# Reading a DUF402 surface through the residues of a small helical binder

The surface covered here is mostly strand, edged by loops and a stretch of helix. Greasy and aromatic side chains sit in its middle, with acidic and basic ones around them. It belongs to a DUF402 domain-containing protein from Alicyclobacillus, and the binder is a 72-residue minibinder. Every structure and every binding outcome below is a computer prediction; nothing was measured at the bench.

Target sequence: MRLVSRKAWGSAHRVWERVAPTDHPWAFWIAAGWPVMEADGRRWSSAYPVVGLFWPDRFYQVFLLLKDDATEYYCNLITPPVYRPGERVISFVDLDLDVVIADGRVQVLDEDEYALRRRQYPEAWQTAVTQASAELIRLANERRGPFSTETATRWRQWSGGRRAGG

Starting binder sequence: MEFDEDEEVDAAELDELLAEALREIERAERAGDSEAGRRRRRRLRRYYKRLLIFRLFMSPDGSVRRRFLRLF

A model of the two together, with the target as the first chain:
């Protein structure tokens, strides 16, 4: 099963060549070492497990970075994801802004890129990105929802309780 | 000849590079709004994001391959 990120009108995109379903219909597992393909053909992988959280009606998603001694977060502002199980693909359009939660800090990345591109997006998308980024930042500062200790504990326990697979 | 992509930068050096990049961005933001200044700020932010992505995803022991840290 693949996860595909696209830009609204460019050929540039990123592909997680392998993701696995979890016990939640909109949460996907990415094991350490599983390949990611960049638009320029470069490949990389995470050194530790990642859980991708998605919502079918939200303009963001959250990667939980399950490091040995901390949980960190990389969030993308996106169009609501499309999941096609018959094609073994989940996909979204990347809307430039990223939010990173690590080392006790909340950082917004690519604001200048978004400022250049946003006028080319539908006005409804721009409104949604403004609301979604504000919600992400608020949740992160309050340690609620995807950023709660409970969520991190759930996915660490799920990861540790997985059956050994070949 | 081939580039040595496996040379590593340890966690302490990576943290120093991140901190210096932030200081350079702050200095560049105070330098005014020329076209050259805007290009420099964009390069610095792109470099910072690259460093941060390696710190977050690719450095389980805090190290990263040097080829990913070069400015081009």
């Amino acid at each position: 099963m693949r996860l595909v990120s696209r830009k609204a009108w460019g050929s540039a995109h990123r592909v997680w060549e392998r993701v696995a379903p979890t016990d939640h219909p909109w949460a996907f597992w990415i094991a350490a070492g599983w390949p990611v393909m960049e638009a320029d053909g470069r490949r990389w992988s995470s050194a530790y497990p990642v859980v991708g959280l998605f919502w079918p009606d939200r303009f963001y998603q959250v990667f939980l970075l399950l490091k040995d001694d901390a949980t960190e977060y990389y969030c993308n502002l996106i169009t609501p994801p499309v999941y096609r199980p018959g094609e073994r693909v989940i996909s979204f359009v990347d809307l430039d802004l990223d939010v990173v939660i690590a080392d006790g800090r909340v950082q917004v990345l690519d604001e200048d890129e978004y400022a250049l591109r946003r006028r080319q997006y539908p006005e409804a998308w721009q409104t949604a990105v403004t609301q979604a980024s504000a919600e992400l930042i608020r949740l992160a500062n309050e340690r609620r929802g995807p950023f709660s200790t409970e969520t991190a504990t759930r996915w660490r326990q799920w990861s540790g309780g997985r059956r050994a697979g070949g | 000849m081939e580039f040595d992509e496996d040379e590593e930068v340890d966690a302490a050096e990576l943290d120093e590079l991140l901190a210096e990049a932030l200081r350079e961005i702050e200095r560049a933001e105070r330098a005014g709004d020329s076209e050259a200044g805007r290009r420099r700020r964009r390069r610095l932010r792109r470099y910072y994001k690259r460093l941060l992505i390696f710190r977050l995803f690719m450095s389980p022991d805090g190290s990263v391959r040097r080829r990913f840290l070069r400015l081009f």

What does the starting binder place on this surface? Mainly its helix 2. Binder R45 pairs with the target's D112, and K49 with D98 and D110. L52 and L56 cover V100, with L109 beside L52 and L65 and Y74 beside L56. F57 lies against W44, S46, L65 and Y74, while M58, in the loop that follows, also meets W44. This design is the first current lead.

## L52W and F57Q

Q: Should I prioritize L52W with F57Q, both in helix 2, when choosing which binders to make?

A: No, deprioritize it; binding is predicted to fall. L52 sits on the target's V100 and L109, and F57 on W44, S46, L65 and Y74. The mutant yields no dependable pose, so its new contacts can't be read. Perhaps glutamine, polar and without a ring, suits F57's greasy surroundings poorly. The starting design remains the current lead.

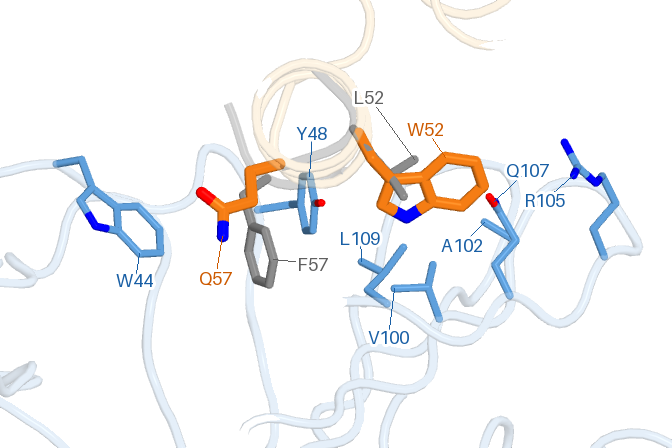
L52W and F57Q laid onto the earlier design's pose, old side chains gray, new ones orange, and target residues including W44, V100 and L109 blue. The close-ups each come from a single predicted structure, whose polar contacts are dashed; only those that persist from model to model count as bonds in the text.

## L22F and M58E

Q: Does pairing L22F, in helix 1, with M58E, in the loop after helix 2, help or hurt?

A: It hurts, and the predicted loss is large. L22 only grazes the target's R105, whereas M58 rests on W44. The model gives no trustworthy pose for the mutant. One likely problem is that glutamate puts a charge where a nonpolar side chain met an aromatic one. The lead is unchanged.

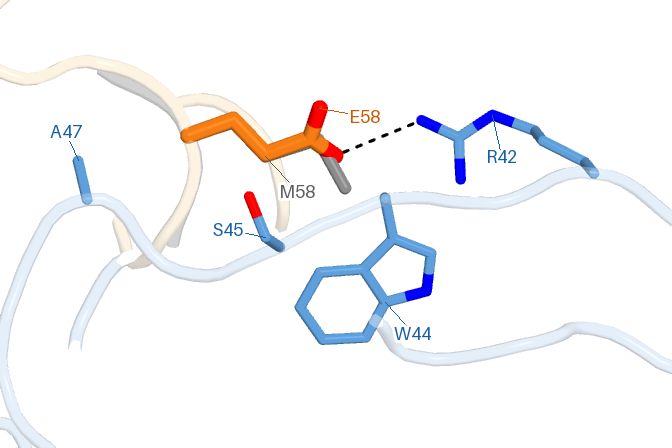
M58E beside the target's R42, W44, S45 and A47.

## F57H and L71V

Q: How would binding to the target shift if the binder took on F57H in helix 2 and L71V in the end loop?

A: It would probably strengthen, by a plain margin. H57 keeps W44, S46 and a backbone-to-backbone hydrogen bond with A47, but gives up L65 and Y74. Elsewhere, R50 gains a salt bridge with the target's D40, and I53 and F54 now reach W44; R55, M58 and P60 lose contacts. Position 71 has no steady contact before or after. Histidine may suit this mixed spot because it is both aromatic and polar. Both mutations carry forward in the new current lead.

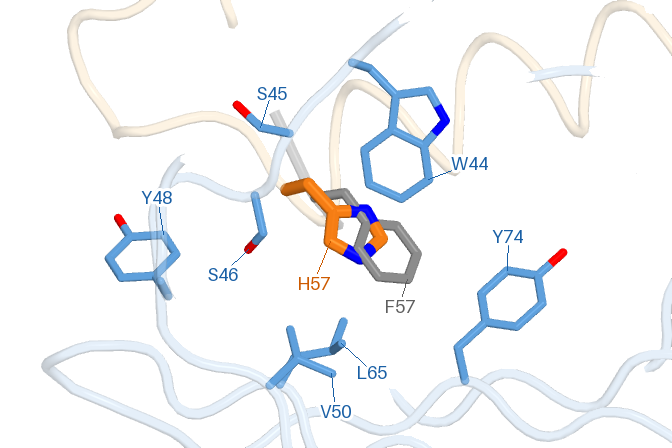
F57H with the target's W44, S46, L65, Y74 and neighboring residues.

## L52Q and I53L

Q: Does the helix 2 pair L52Q and I53L strengthen or weaken the complex with the target?

A: It weakens it, with a large predicted drop. In the current lead, L52 covers V100 and L109, while I53 covers W44 and Y74. No reliable pose emerges for the mutant. Glutamine's polarity is a plausible fault against V100 and L109, though I53L changes at the same time. The lead stays.

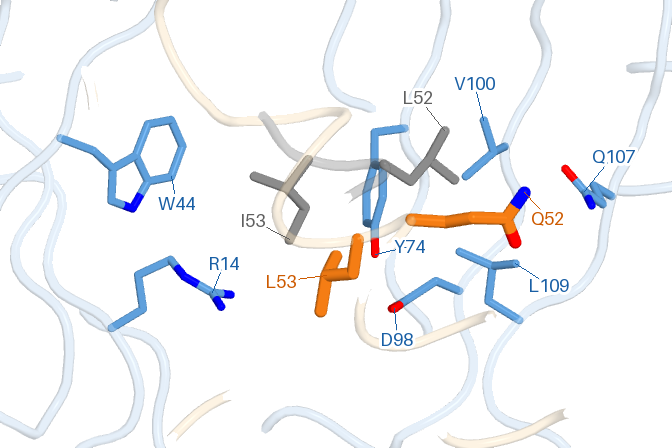
L52Q and I53L near target residues including W44, Y74, V100 and L109.

## L52F and F68L

Q: Might the mutant with L52F, in helix 2, and F68L, in the end loop, be expected to bind the target more poorly?

A: Yes, much poorer binding is expected. L52 again starts on V100 and L109, and F68 on the target's R42. The mutant's pose is too uncertain to interpret. Phenylalanine is nonpolar like leucine, so polarity can't be the complaint; its larger size may be. The current lead holds.

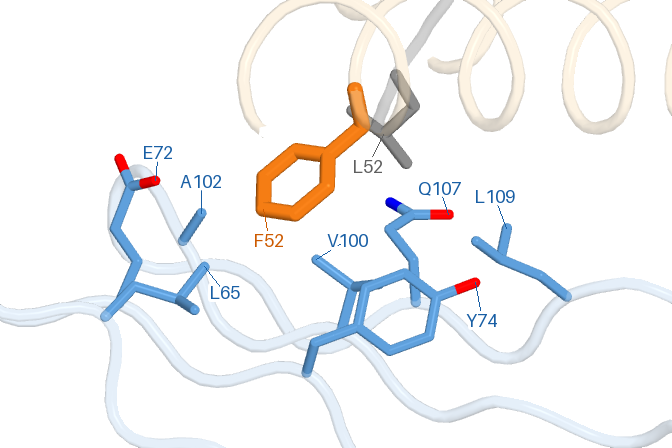
L52F with target residues including V100, A102 and L109.

## I53P and F68L

Q: Should I prioritize I53P in helix 2, again with F68L, when choosing which binders to make?

A: No, deprioritize it; binding is predicted to fall steeply. I53 lies on the target's W44 and Y74, and F68 on R42. The model can't place this mutant with confidence. Proline commonly disrupts the middle of a helix, which may be the trouble here. The lead is not replaced.

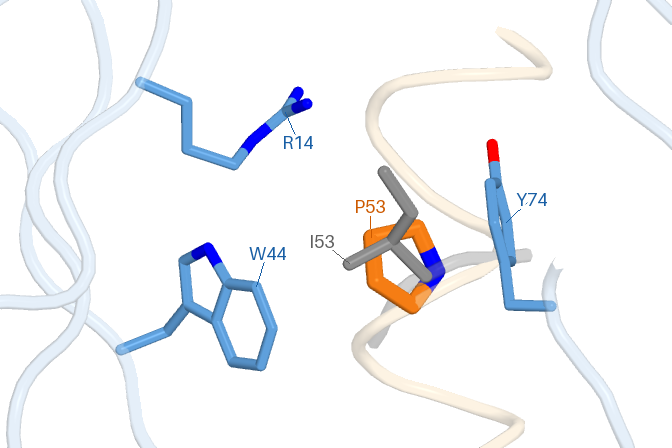
I53P laid onto the earlier design's pose, near the target's R14, W44 and Y74.

## Y48T and R50K

Q: Do Y48T and R50K, both in helix 2, help or hurt?

A: They hurt, and badly, according to the prediction. Y48 hydrogen-bonds to the target's Q107 and lies on L109; R50 pairs with D40 while sitting close to the like-charged R42. No firm pose is available for the mutant. Threonine is smaller than tyrosine and has no ring, so it may cover L109 less well. Lysine keeps the positive charge, so charge alone doesn't explain the fall. The lead stands.

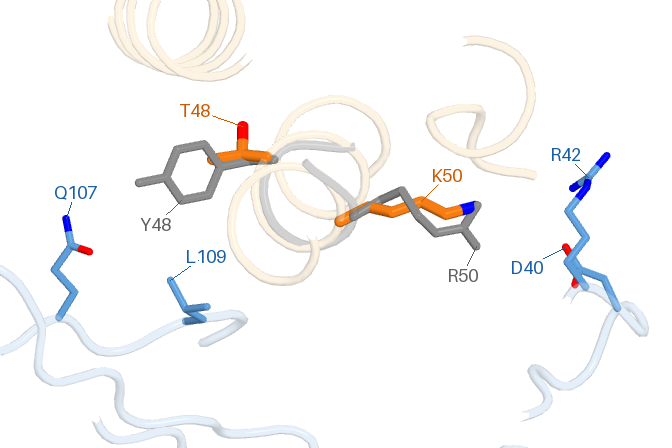
Y48T and R50K beside the target's D40, R42, Q107 and L109.

## I53V and F68L

Q: How would binding to the target shift if the binder took on I53V in helix 2 together with F68L in the end loop?

A: It would probably strengthen, plainly though not hugely. V53 still covers W44 and Y74, and L68 still covers the target's R42. R50 loses its salt bridge with D40. Valine is smaller but equally nonpolar, which may be enough here. The result also shows that F68L can sit in an improved design, shifting suspicion in the two earlier F68L mutants toward L52F and I53P. I53V and F68L join the current lead.

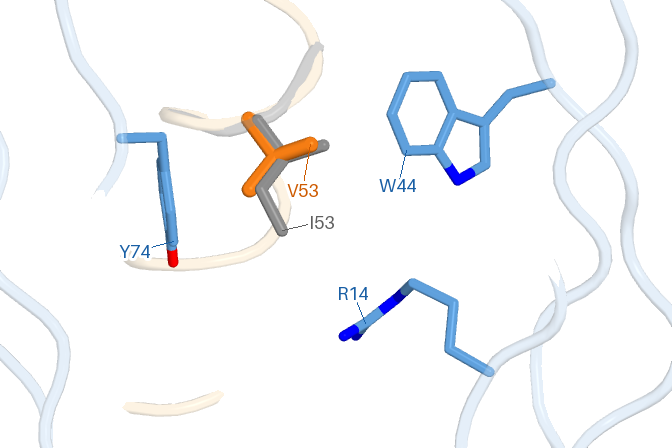
I53V with the target's R14, W44 and Y74.

## R45H, L52Q and L56V

Q: Does the helix 2 trio R45H, L52Q and L56V strengthen or weaken the complex with the target?

A: It weakens it, by a large predicted margin. R45 pairs with D112, L52 covers V100 and L109, and L56 covers Y74 and V100 while its backbone hydrogen-bonds to K67. The mutant has no pose worth trusting. Glutamine again brings polarity to a greasy site, a reasonable suspect, but the three mutations can't be separated. The lead is kept.

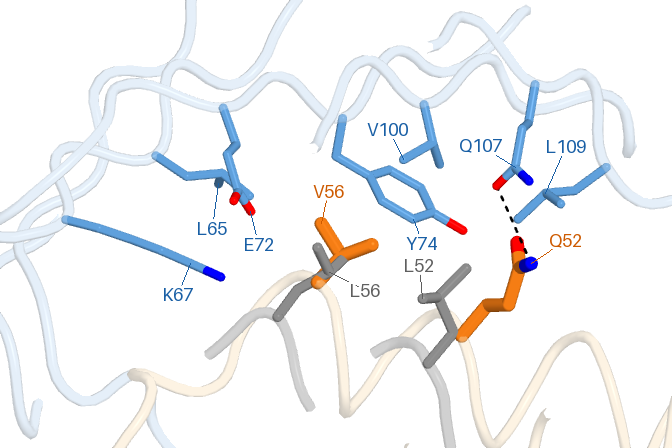
L52Q and L56V near target residues including L65, Y74, V100 and L109.

## R50Y and M58Y

Q: Might the mutant with R50Y, in helix 2, and M58Y, in the following loop, be expected to bind the target more poorly?

A: Yes, far poorer binding is expected. R50 now sits near the like-charged target R42, and M58 only brushes A47 and Y48. Removing R50's charge might look like relief, yet the prediction doesn't reward it. With no dependable pose and such modest starting contacts, the size of the drop is unexplained. The lead persists.

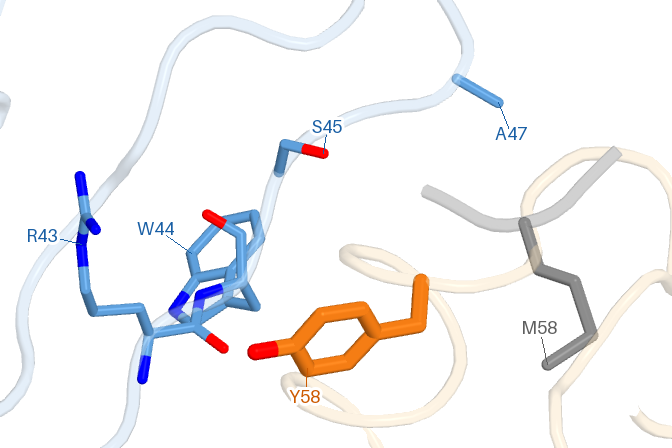
M58Y laid onto the earlier design's pose, near the target's R43, W44, S45 and A47.

## E26A and R45N

Q: Should I prioritize E26A, in helix 1, with R45N, in helix 2, when choosing which binders to make?

A: Yes, prioritize it; binding is predicted to rise. N45 trades the salt bridge with D112 for a hydrogen bond to the same residue, and K49 now also lies on the target's L109. Position 26 has no steady target contact either way. Asparagine is neutral but polar, so it can plausibly still satisfy an aspartate. Whether the gain comes from it or from E26A is open. Both mutations enter the current lead.

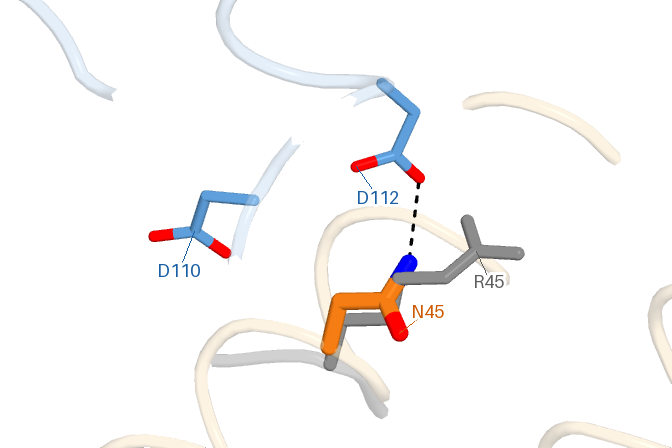
R45N beside the target's D110 and D112.

## L52W, F54M and L68E

Q: Do L52W and F54M, in helix 2, with L68E, in the end loop, help or hurt?

A: They hurt; the predicted loss is large. Yet W52 keeps V100 and L109 and adds A102, and M54 stays on W44. At position 68, side-chain packing on the target's R42 gives way to a backbone hydrogen bond. R55 also comes close to the like-charged K67. Tryptophan's bulk may be costly at 52, but these contacts don't account for so large a fall. The lead is untouched.

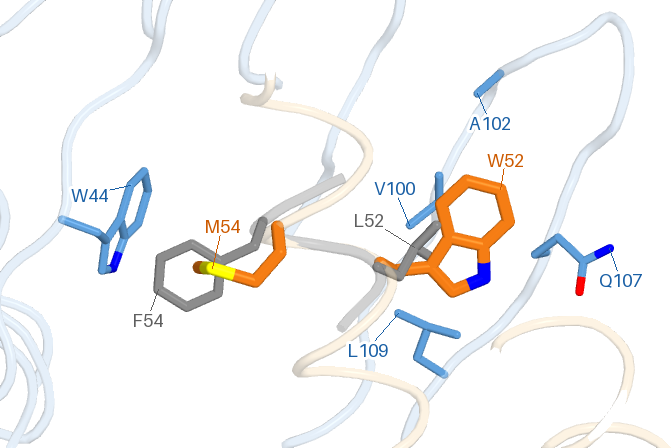
L52W and F54M with the target's W44, V100, A102, Q107 and L109.

## L22E, F54H and R67G

Q: How would binding to the target shift if the binder took on L22E in helix 1, F54H in helix 2 and R67G in the end loop?

A: It would probably strengthen, by a plain margin. E22 forms a salt bridge with the target's R105, where L22 had no steady contact. H54 stays on W44, and G67 keeps the backbone hydrogen bond to the target's R42. L56 also gains L65, though R55 again nears K67. The new pairing of opposite charges is the likeliest help, but the three mutations arrive together. All of them join the current lead.

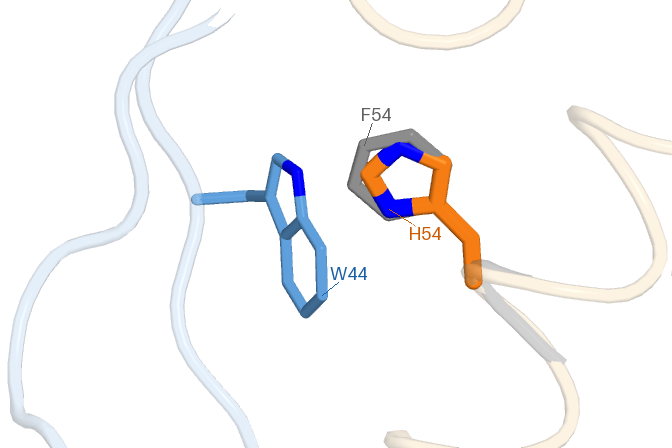
F54H beside the target's W44.

## R50Y, V53I and P60F

Q: Does the mutant with R50Y and V53I, in helix 2, and P60F, in the loop after it, strengthen or weaken the complex with the target?

A: It weakens it, and the predicted drop is large. I53 keeps W44 and Y74. Y50 merely skims E38, and F60 swaps a faint touch on Y48 for one on D69. L56 and H57 gain backbone hydrogen bonds to the target's Y48, but H57 loses L65. Losing that nonpolar contact may contribute, though it seems too little to explain the whole fall. The lead remains.

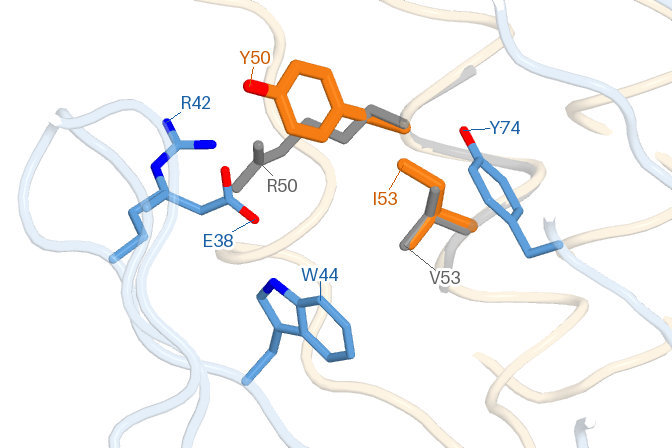
R50Y and V53I near the target's E38, R42, W44 and Y74.

## R41M and F72M

Q: Might the mutant with R41M, in helix 2, and F72M, at the chain's end, be expected to bind the target more poorly?

A: Yes, much poorer binding is expected. Position 41 grazes D112 before and after, while M72 loses F72's light touch on D40 and R42. N45 even gains packing on D112. Methionine does remove a positive charge near that aspartate, which may matter, but the contacts leave most of the drop unexplained. The lead continues.

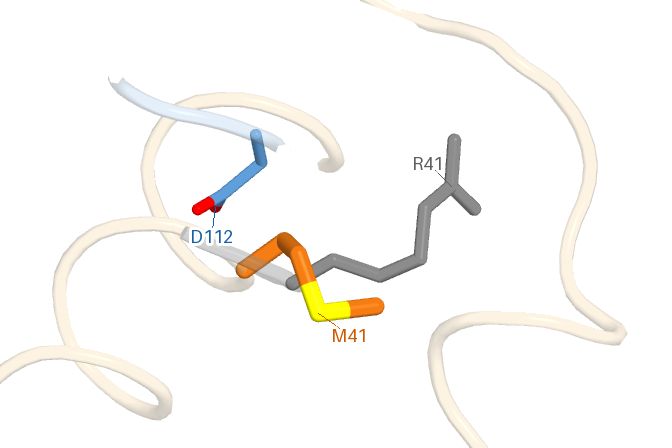
R41M beside the target's D112.

## S34T and N45K

Q: Should I prioritize S34T, in a loop, with N45K, in helix 2, when choosing which binders to make?

A: No particular reason; binding is predicted to be about the same. K45 replaces N45's hydrogen bond with packing and a salt bridge to D112, while binder E29 comes close to that same aspartate. Like charges there may offset some of the new attraction. Position 34 has no steady target contact. The lead is not displaced.

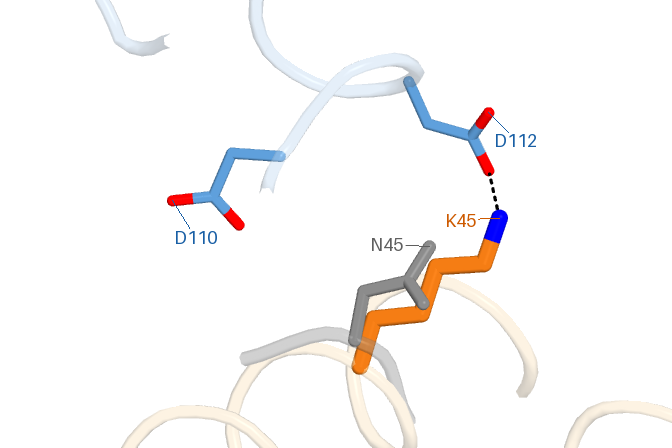
N45K beside the target's D110 and D112.

## N45K and H57N

Q: Do N45K and H57N, both in helix 2, help or hurt?

A: They hurt, by a plain predicted margin. K45 again gains its salt bridge with D112. N57 keeps W44 and the backbone bond with A47 and adds a hydrogen bond to S46, but loses L65; binder R42 also leaves L116. Since N45K was roughly neutral beside S34T, H57N is the likelier cause. Asparagine has no aromatic ring to offer this site. The lead is unchanged.

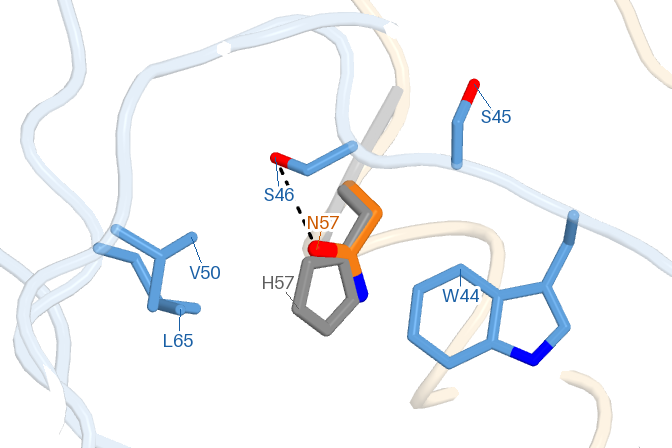
H57N with the target's W44, S45, S46, V50 and L65.

## The design that stands at the end

The best design is the lead set by L22E, F54H and R67G, which also carries F57H, L71V, I53V, F68L, E26A and R45N. Its binding is predicted to be far stronger than the starting design's, and its modelled interface is a confident one.

Final binder sequence: MEFDEDEEVDAAELDELLAEAEREIARAERAGDSEAGRRRRRRLNRYYKRLLVHRLHMSPDGSVRRGLLRVF

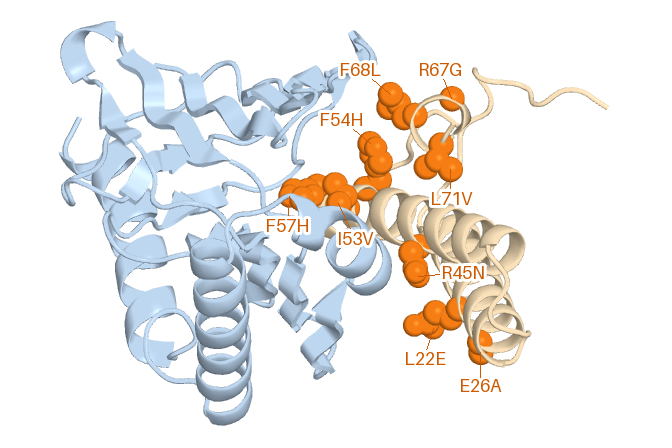
The whole final complex, target pale blue and binder pale orange, with side chains that differ from the start as orange spheres.

## What this target wants from a binder

Which positions carry the interface? Chiefly helix 2. At 52, the predictions favor leucine against V100 and L109: tryptophan, phenylalanine and glutamine all appear only in weaker mutants, always with other mutations. L56 plays a similar nonpolar role, and its one replacement, valine, is untested alone.

Around W44, the predictions favor valine at 53 and histidine at 54 and 57. Proline at 53 is best avoided. At 57, the aromatic side chains fare better than glutamine or asparagine.

What about charge? Glutamate at 22 suits R105, and K49 suits D98 and D110. Near D112, asparagine at 45 serves well and lysine looks no better. Keep Y48 for Q107 and L109, and keep R50 too, though its benefit is unexplained and its replacements never came alone.

In the end loop, glycine at 67 and leucine at 68 both fit the leading design, with 67 and 70 offering backbone hydrogen bonds to the target's R42. The broader lesson is caution: extra contacts, as with L52W, or a new salt bridge, as with N45K, do not guarantee stronger predicted binding.